# Editing a nanobody against an HPr family phosphocarrier protein

Target, an HPr family phosphocarrier protein from Bacillaceae: MNNLIELEVMLTEKQTVVELSQCLQSYKAEIYLQKVLNGVVHEVNLKSLLGLINVRLKNGDHVTVFAEGPEAAGAVQAVAAFLSGKQRS

Starting nanobody, numbered sequentially along the chain: QVQLQESGGGLVQAGGSLRLSCAASERTSGMRYMGWFRQGPGKEREFAAAIRVRINREYYADSVKGRFTISRDNDKNTVYLQMNSLKPDDTAVYYCAAPRKGPVTSFQDPSDYSYWGQGTQVTVSS

A model of the two together, with the target as the first chain:
């Protein structure tokens, strides 16, 4: 499946999760992130700003990002670019 | 509303194998994930395995890793649990479960599941 990537979070000081959530709203896809916290896998919808804030992404976190839908591959690439510090604010 | 029916339980000697099936009344591809839980004598219901639908990612409790394998057949609306190297401690009622619609944040937590089968008994004798 080409709609899944594992990555290490590397956000710049100029990036916010609000920008990520806003960027993703236009994609025709369901977009998810999984993070292991205290031995438990937590999955959040990346279009949900509240969910994204509650997962508390920090630099150095290892996460799995995947998407489902007609634009899933583009959505995964957009998230990967943002979380690796390549997406401009 | 989805209805779930487990099958394949029974009595087996330690070291043996069983394959559990869970038939769903609706397409499993419309669900984000499906899980297997178990409840041993005098214990609370605990997570055994889950599969994240469409990406086919599998998750296991530490107590069953390497011995149990979850899988699904989308065409038959069925999820399976292959249980190998069974131990007496695996004795339990095994439940298939499906999540409610909405944003679910953990698939290891029974409270995130709204649809449950009636369970199938697995008994492992020494």
């Amino acid at each position: 499946m080409n709609n899944l990537i594992e990555l290490e979070v590397m956000l710049t000081e100029k990036q916010t999760v609000v920008e990520l959530s806003q960027c993703l709203q236009s994609y025709k896809a369901e977009i998810y992130l999984q993070k292991v916290l205290n031995g438990v896998v937590h999955e959040v919808n990346l279009k949900s700003l509240l969910g994204l804030i509650n997962v508390r992404l920090k630099n150095g976190d290892h996460v799995t990002v995947f998407a489902e839908g007609p634009e899933a591959a583009g959505a995964v690439q957009a998230v990967a670019a943002f979380l690796s510090g390549k997406q401009r604010s | 509303q989805v209805q779930l029916q487990e099958s394949g339980g029974g009595l087996v000697q330690a070291g043996g194998s069983l394959r559990l099936s869970c038939a769903a009344s609706e397409r499993t591809s419309g669900m984000r994930y499906m899980g297997w839980f178990r409840q041993g004598p005098g214990k609370e219901r605990e997570f055994a395995a889950a599969i994240r639908v469409r990406i086919n990612r599998e998750y296991y409790a530490d107590s069953v890793k390497g011995r149990f394998t979850i899988s699904r057949d989308n065409d038959k609306n069925t999820v399976y649990l292959q249980m190998n190297s069974l131990k007496p401690d695996d004795t339990a009622v095994y439940y298939c479960a499906a999540p409610r619609k909405g944003p679910v944040t953990s698939f290891q937590d029974p409270s995130d599941y709204s649809y449950w089968g009636q369970g199938t008994q697995v008994t492992v004798s020494s």

All structures and binding changes here were computed, and none was checked by experiment.

## Step 1: Arg57 to Ser, Tyr59 to Arg

In the binder's CDR2, Arg57 formed a salt bridge with target Glu6, while Tyr59 hydrogen-bonded to target Gln34 and lay against Val41. Replacing both greatly reduced predicted binding. No reliable pose emerged, so the loss could not be traced to either edit.

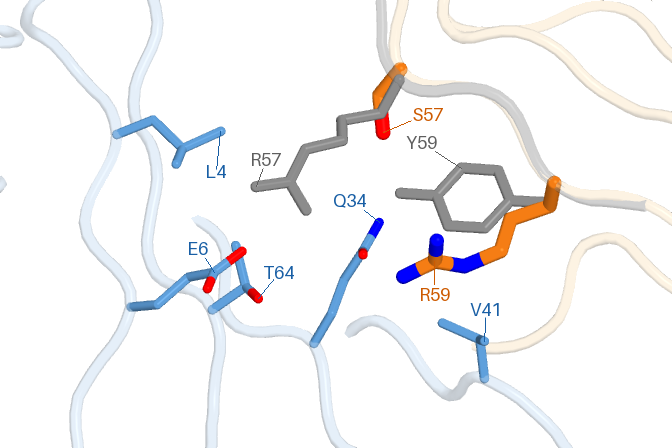
Arg57 to Ser and Tyr59 to Arg, overlaid on the earlier pose near target Glu6, Gln34 and Val41, with old side chains gray, new ones orange and target residues blue. Dashes in these pictures mark polar contacts in a single prediction; the discussion ignores those that don't recur across predictions.

## Step 2: Ile55 to Tyr

Ile55 in CDR2 rested on target Leu4 and Phe66, two hydrophobic strand residues. With tyrosine, predicted binding was reduced. The complex could not be modelled confidently, but the patch may suit a compact, nonpolar side chain better than a large ring.

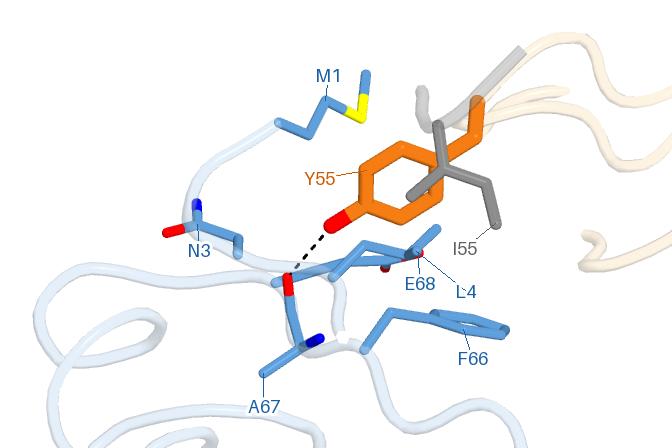
Ile55 to Tyr, near target Leu4 and Phe66.

## Step 3: Thr105 to Pro, Gln108 to Trp

In CDR3, Thr105 shared a backbone hydrogen bond with target Glu43, and Gln108 touched target Val40. Predicted binding fell sharply, and the pose was uncertain. Proline lacks an amide hydrogen and could disrupt backbone pairing, though tryptophan's bulk might equally have been responsible.

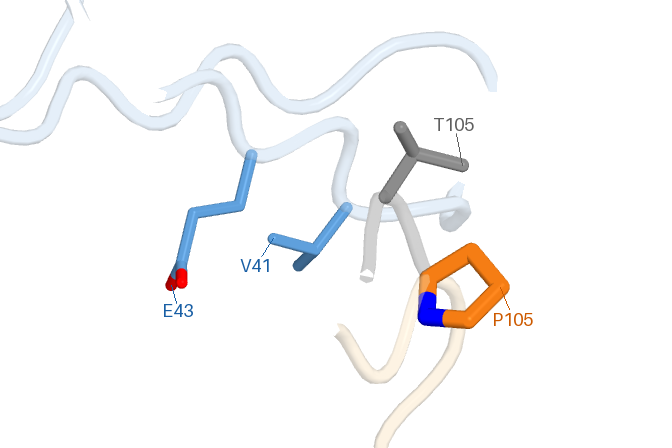
Thr105 to Pro, near target Val41 and Glu43.

## Step 4: Tyr59 to Val, Thr105 to Asn

These edits replaced the binder's ring beside target Gln34 and Val41 and the residue paired with target Glu43. Predicted binding was reduced, with no dependable pose. Valine cannot supply tyrosine's hydrogen bond, and asparagine favors extended backbones less than threonine does; either might have mattered.

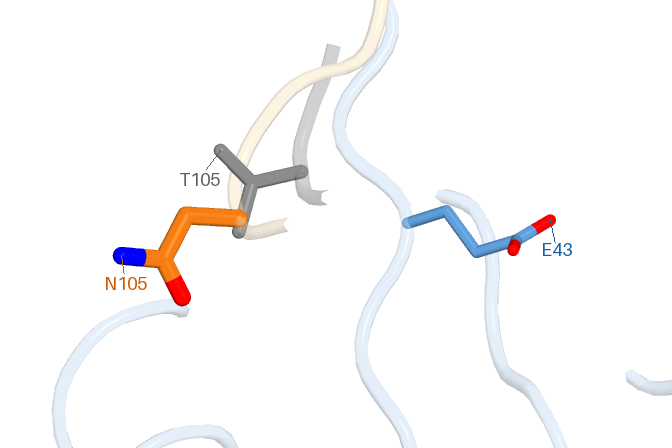
Thr105 to Asn, beside target Glu43.

## Step 5: Arg52 to Leu, Ile55 to Tyr

Arg52 in CDR2 formed salt bridges with target Glu43 and Glu68 and, like Ile55, touched target Phe66. The pair caused a large reduction in predicted binding and gave no trustworthy pose. Tyr55 alone had cost less, suggesting that removing the positive charge between two glutamates added to the damage.

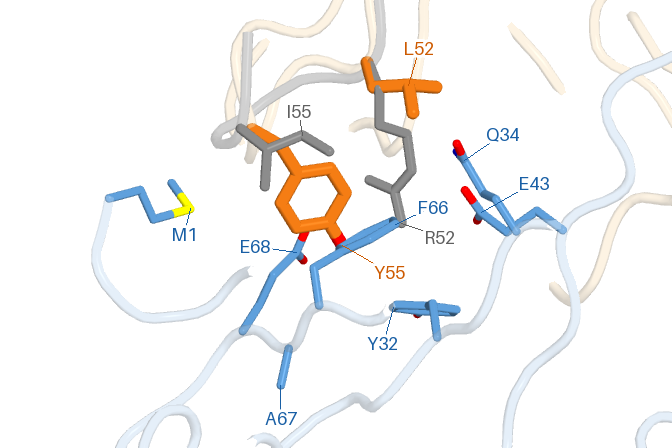
Arg52 to Leu and Ile55 to Tyr, overlaid on the earlier pose near target Glu43, Phe66 and Glu68.

## Step 6: Arg32 to Gly, Thr105 to Val

Arg32 in CDR1 leaned on target Tyr32 and formed a salt bridge with target Glu43, the backbone partner of Thr105. Predicted binding was essentially unchanged, so the starting design remained the incumbent.

Gly32 made no lasting contact, while Val105 kept the backbone bond. Binder Tyr33 and Val104 reached target Gln34 and His42, respectively, perhaps offsetting lost packing on target Leu4 and Val41.

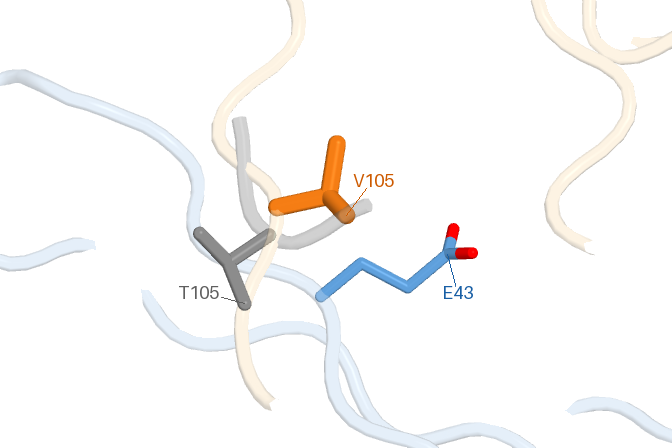
Thr105 to Val, beside target Glu43.

## Step 7: Arg57 to Tyr, Gln108 to Tyr

Aromatic rings replaced the binder's partners for target Glu6 and Val40. Predicted binding dropped steeply. Without a credible pose, the effects of the two rings could not be separated.

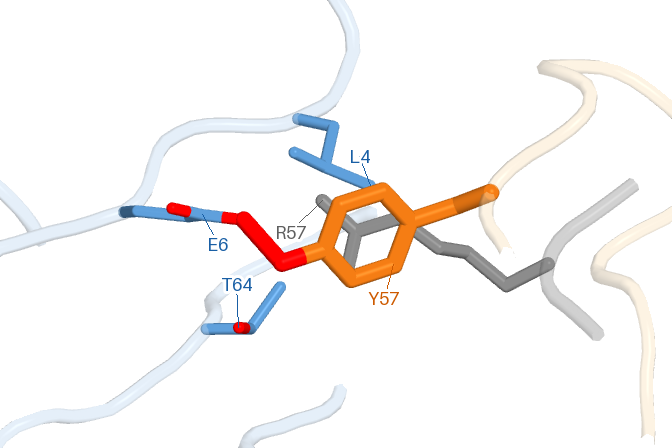
Arg57 to Tyr, near target Leu4, Glu6 and Thr64.

## Step 8: Thr105 to Ile, Ser106 to Gln

Thr105 paired with target Glu43, while its CDR3 neighbor Ser106 only grazed target Val40 and Val41. The edits left predicted binding about level, and neither was kept.

Ile105 preserved the backbone bond, and Gln106 settled against target Val40 and His42. The other gains and losses resembled step 6. Threonine, valine and isoleucine all branch at the beta carbon, which probably suits this strand pairing.

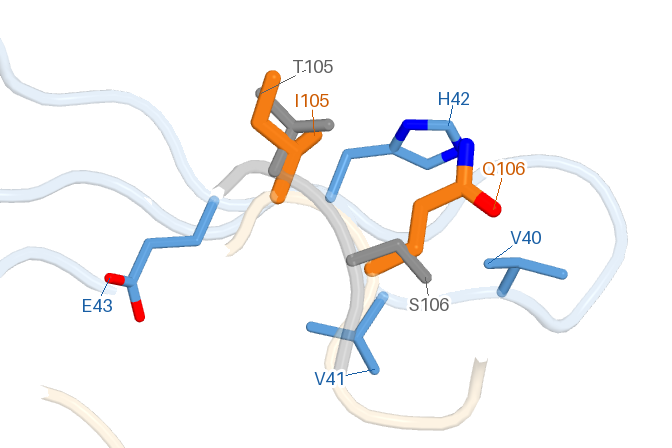
Thr105 to Ile and Ser106 to Gln, beside target Val40 through Glu43.

## Step 9: Ile55 to Arg

Arginine replaced the binder's isoleucine on target Leu4 and Phe66. Predicted binding was reduced, and no convincing pose was found. As with tyrosine, a larger, more polar side chain apparently fitted this hydrophobic patch poorly.

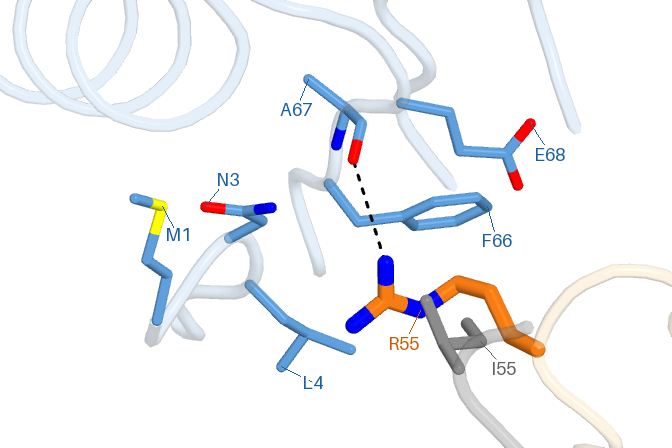
Ile55 to Arg, near target Leu4, Phe66 and Glu68.

## Step 10: Gln108 to Tyr

Binder Gln108, which lay against target Val40, was this time edited alone. Predicted binding was greatly reduced. The pose was unresolved, but a rigid ring may not fit where flexible glutamine did. This edit could have accounted for step 7, and it cast suspicion on the tryptophan of step 3.

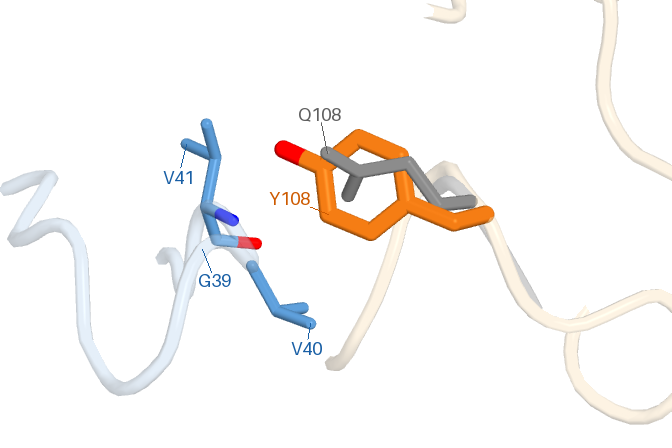
Gln108 to Tyr, overlaid on the earlier pose near target Gly39, Val40 and Val41.

## Step 11: Arg32 to Gln, Ser106 to Thr

Binder Arg32 contacted target Tyr32 and Glu43, whereas Ser106 only brushed target Val40 and Val41. Predicted binding improved greatly, and this design became the incumbent.

Gln32 stayed against target Tyr32 and exchanged the salt bridge for a hydrogen bond to Glu43. Thr106 packed against target Val40 and His42. Binder Arg57 also bonded to target Gln34, and Val104 met target His42 and Gly51. The loops may have seated more snugly, but neither edit could be credited alone; Gln106 had reached the same partners without a net gain.

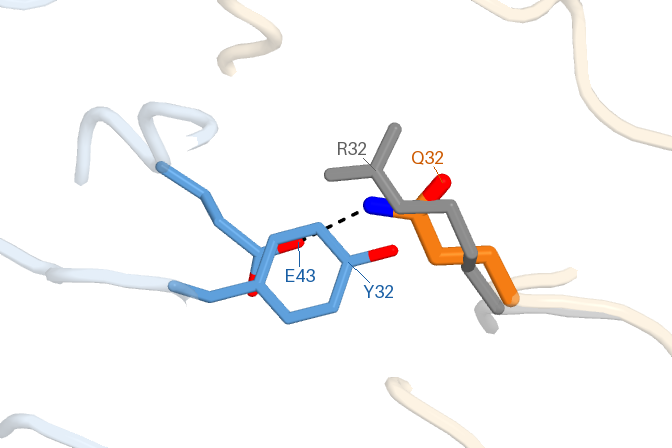
Arg32 to Gln, near target Tyr32 and Glu43.

## Step 12: Arg54 to Asn

Arg54 in CDR2 lay against target Glu68 without a salt bridge. Asparagine improved predicted binding and was carried forward. It kept the packing, hydrogen-bonded to target Glu68 and added a backbone-mediated bond with target Asn2. A short amide probably meets this carboxylate with less loss of flexibility than a long arginine.

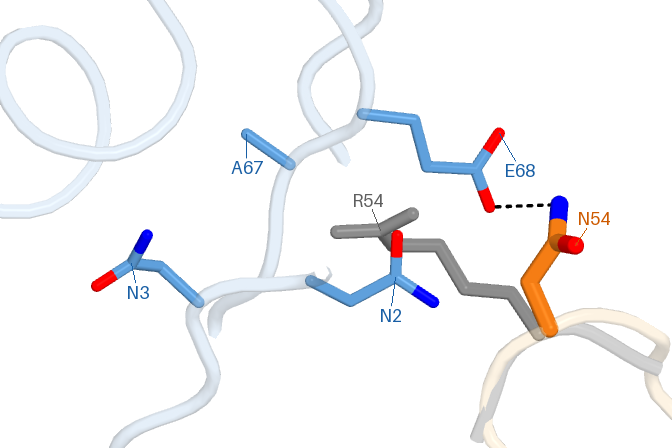
Arg54 to Asn, near target Asn2 and Glu68.

## Step 13: Met31 to Phe, Val104 to Tyr

Met31 in CDR1 had no persistent target contact; Val104 in CDR3 touched target His42, Val44 and Gly51. Together, the edits reduced predicted binding severely.

Phe31 also stayed off the target. Tyr104 hydrogen-bonded to target His42 and reached the helix at target Asn54 and Val55. Binder Phe107 and Gln108 gained contacts, while Gln32 and Arg57 lost some. These shifts did not readily explain so large a drop.

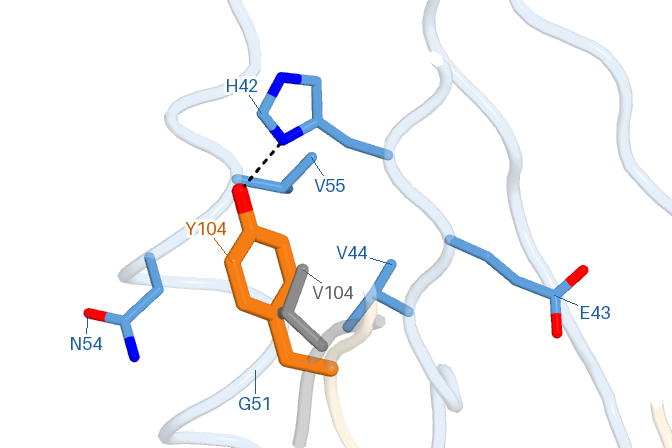
Val104 to Tyr, among target His42, Val44, Asn54 and Val55.

## Step 14: Val104 to Tyr, Asp109 to Asn

The binder's valine on target His42, Val44 and Gly51 was replaced again, now alongside Asp109, a CDR3 residue without stable target contact. Predicted binding improved, giving a new incumbent.

Tyr104 again spanned the target's strand and helix, and Asn109 remained off the interface. Binder Lys101 gained a salt bridge with target Glu30, while Phe107 and Gln108 bonded to the target backbone at Val41 and Gly39, respectively. Removing a negative charge may have helped against this glutamate-rich face. The contrast with step 13 suggested that Phe31 was harmful, Asn109 helpful, or both.

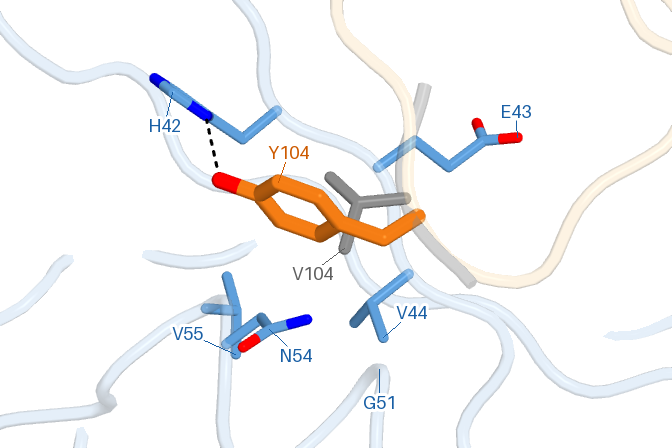
Val104 to Tyr, near target His42, Val44, Gly51, Asn54 and Val55.

## Step 15: Asn54 to Arg, Thr105 to Val

Binder Asn54 hydrogen-bonded to target Glu68, and Thr105 paired with the backbone of target Glu43. Predicted binding suffered a large reduction.

Arg54 formed a salt bridge with target Glu68, and Val105 kept the backbone bond, so the contacts offered little explanation. Steps 6 and 12 made arginine the likelier cause, despite its complementary charge.

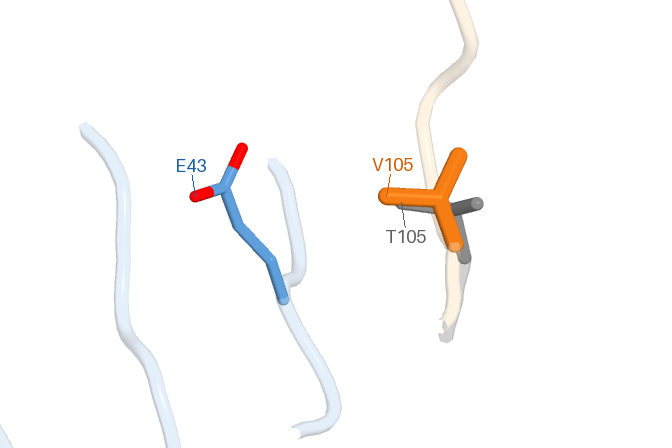
Thr105 to Val, next to target Glu43.

## Step 16: Arg57 to Leu, Pro99 to Leu

Binder Arg57 held its salt bridge with target Glu6, while Pro99 in CDR3 had no regular target partner. With both leucines, predicted binding improved, and the pair was kept.

Leu57 covered target Leu4, which Ile55 released, and Leu99 made no steady contact. Binder Tyr33 bonded to target Gln34 and Glu43, while Tyr59 lost its packing and Phe107 its backbone bond at target Val41. Hydrophobic packing may have compensated for the salt bridge, or removing proline may have relaxed CDR3.

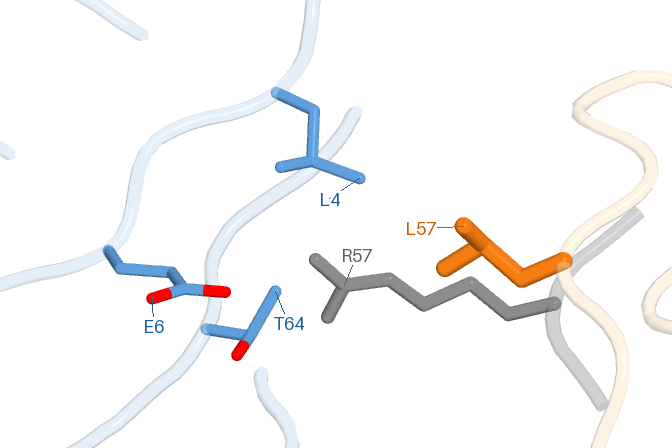
Arg57 to Leu, near target Leu4, Glu6 and Thr64.

## What this target wants from a binder

The best design came from step 16: QVQLQESGGGLVQAGGSLRLSCAASERTSGMQYMGWFRQGPGKEREFAAAIRVNINLEYYADSVKGRFTISRDNDKNTVYLQMNSLKPDDTAVYYCAALRKGPYTTFQNPSDYSYWGQGTQVTVSS

It carried Gln32, Asn54, Leu57, Leu99, Tyr104, Thr106 and Asn109. Its interface was modelled confidently, and predicted binding was greatly improved over the start.

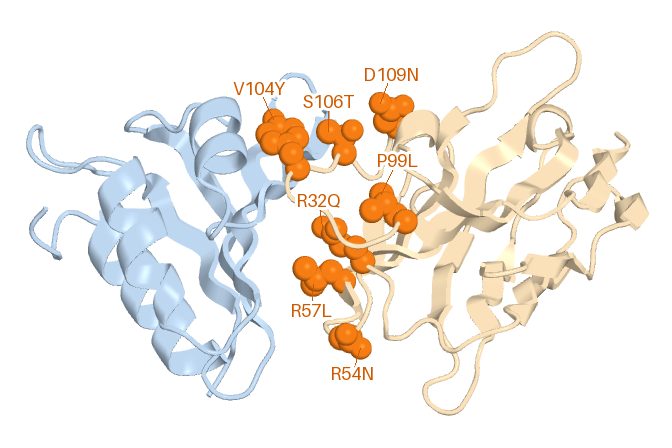
The final complex, with the target pale blue, the binder pale orange and side chains differing from the start as orange spheres.

The predictions favored a CDR3 running along the target strand from Val40 to Asn45, with backbone bonds from binder Pro103 and Thr105. Beta-branched residues were tolerated at binder position 105. The best combination had Tyr104 reaching the target helix, Thr106 and Phe107 packed along the strand, Gln108 bonded to the target backbone and Lys101 paired with target Glu30.

In the other loops, the predictions favored Arg52 between target Glu43 and Glu68, neutral hydrogen-bonding amides at binder positions 32 and 54, and binder Tyr33 and Tyr59 at target Gln34. Aliphatic Ile55 and Leu57 covered target Phe66 and Leu4. Only the gain from binder Asn54 was isolated by a single edit.

The clearest binder choices to avoid were tyrosine at 108, tyrosine or arginine at 55, and arginine at 54. Phe31, Leu52, Pro105, Asn105, Trp108 and replacements of Tyr59 were suspect only from paired edits. Extra salt bridges did not reliably improve predicted binding.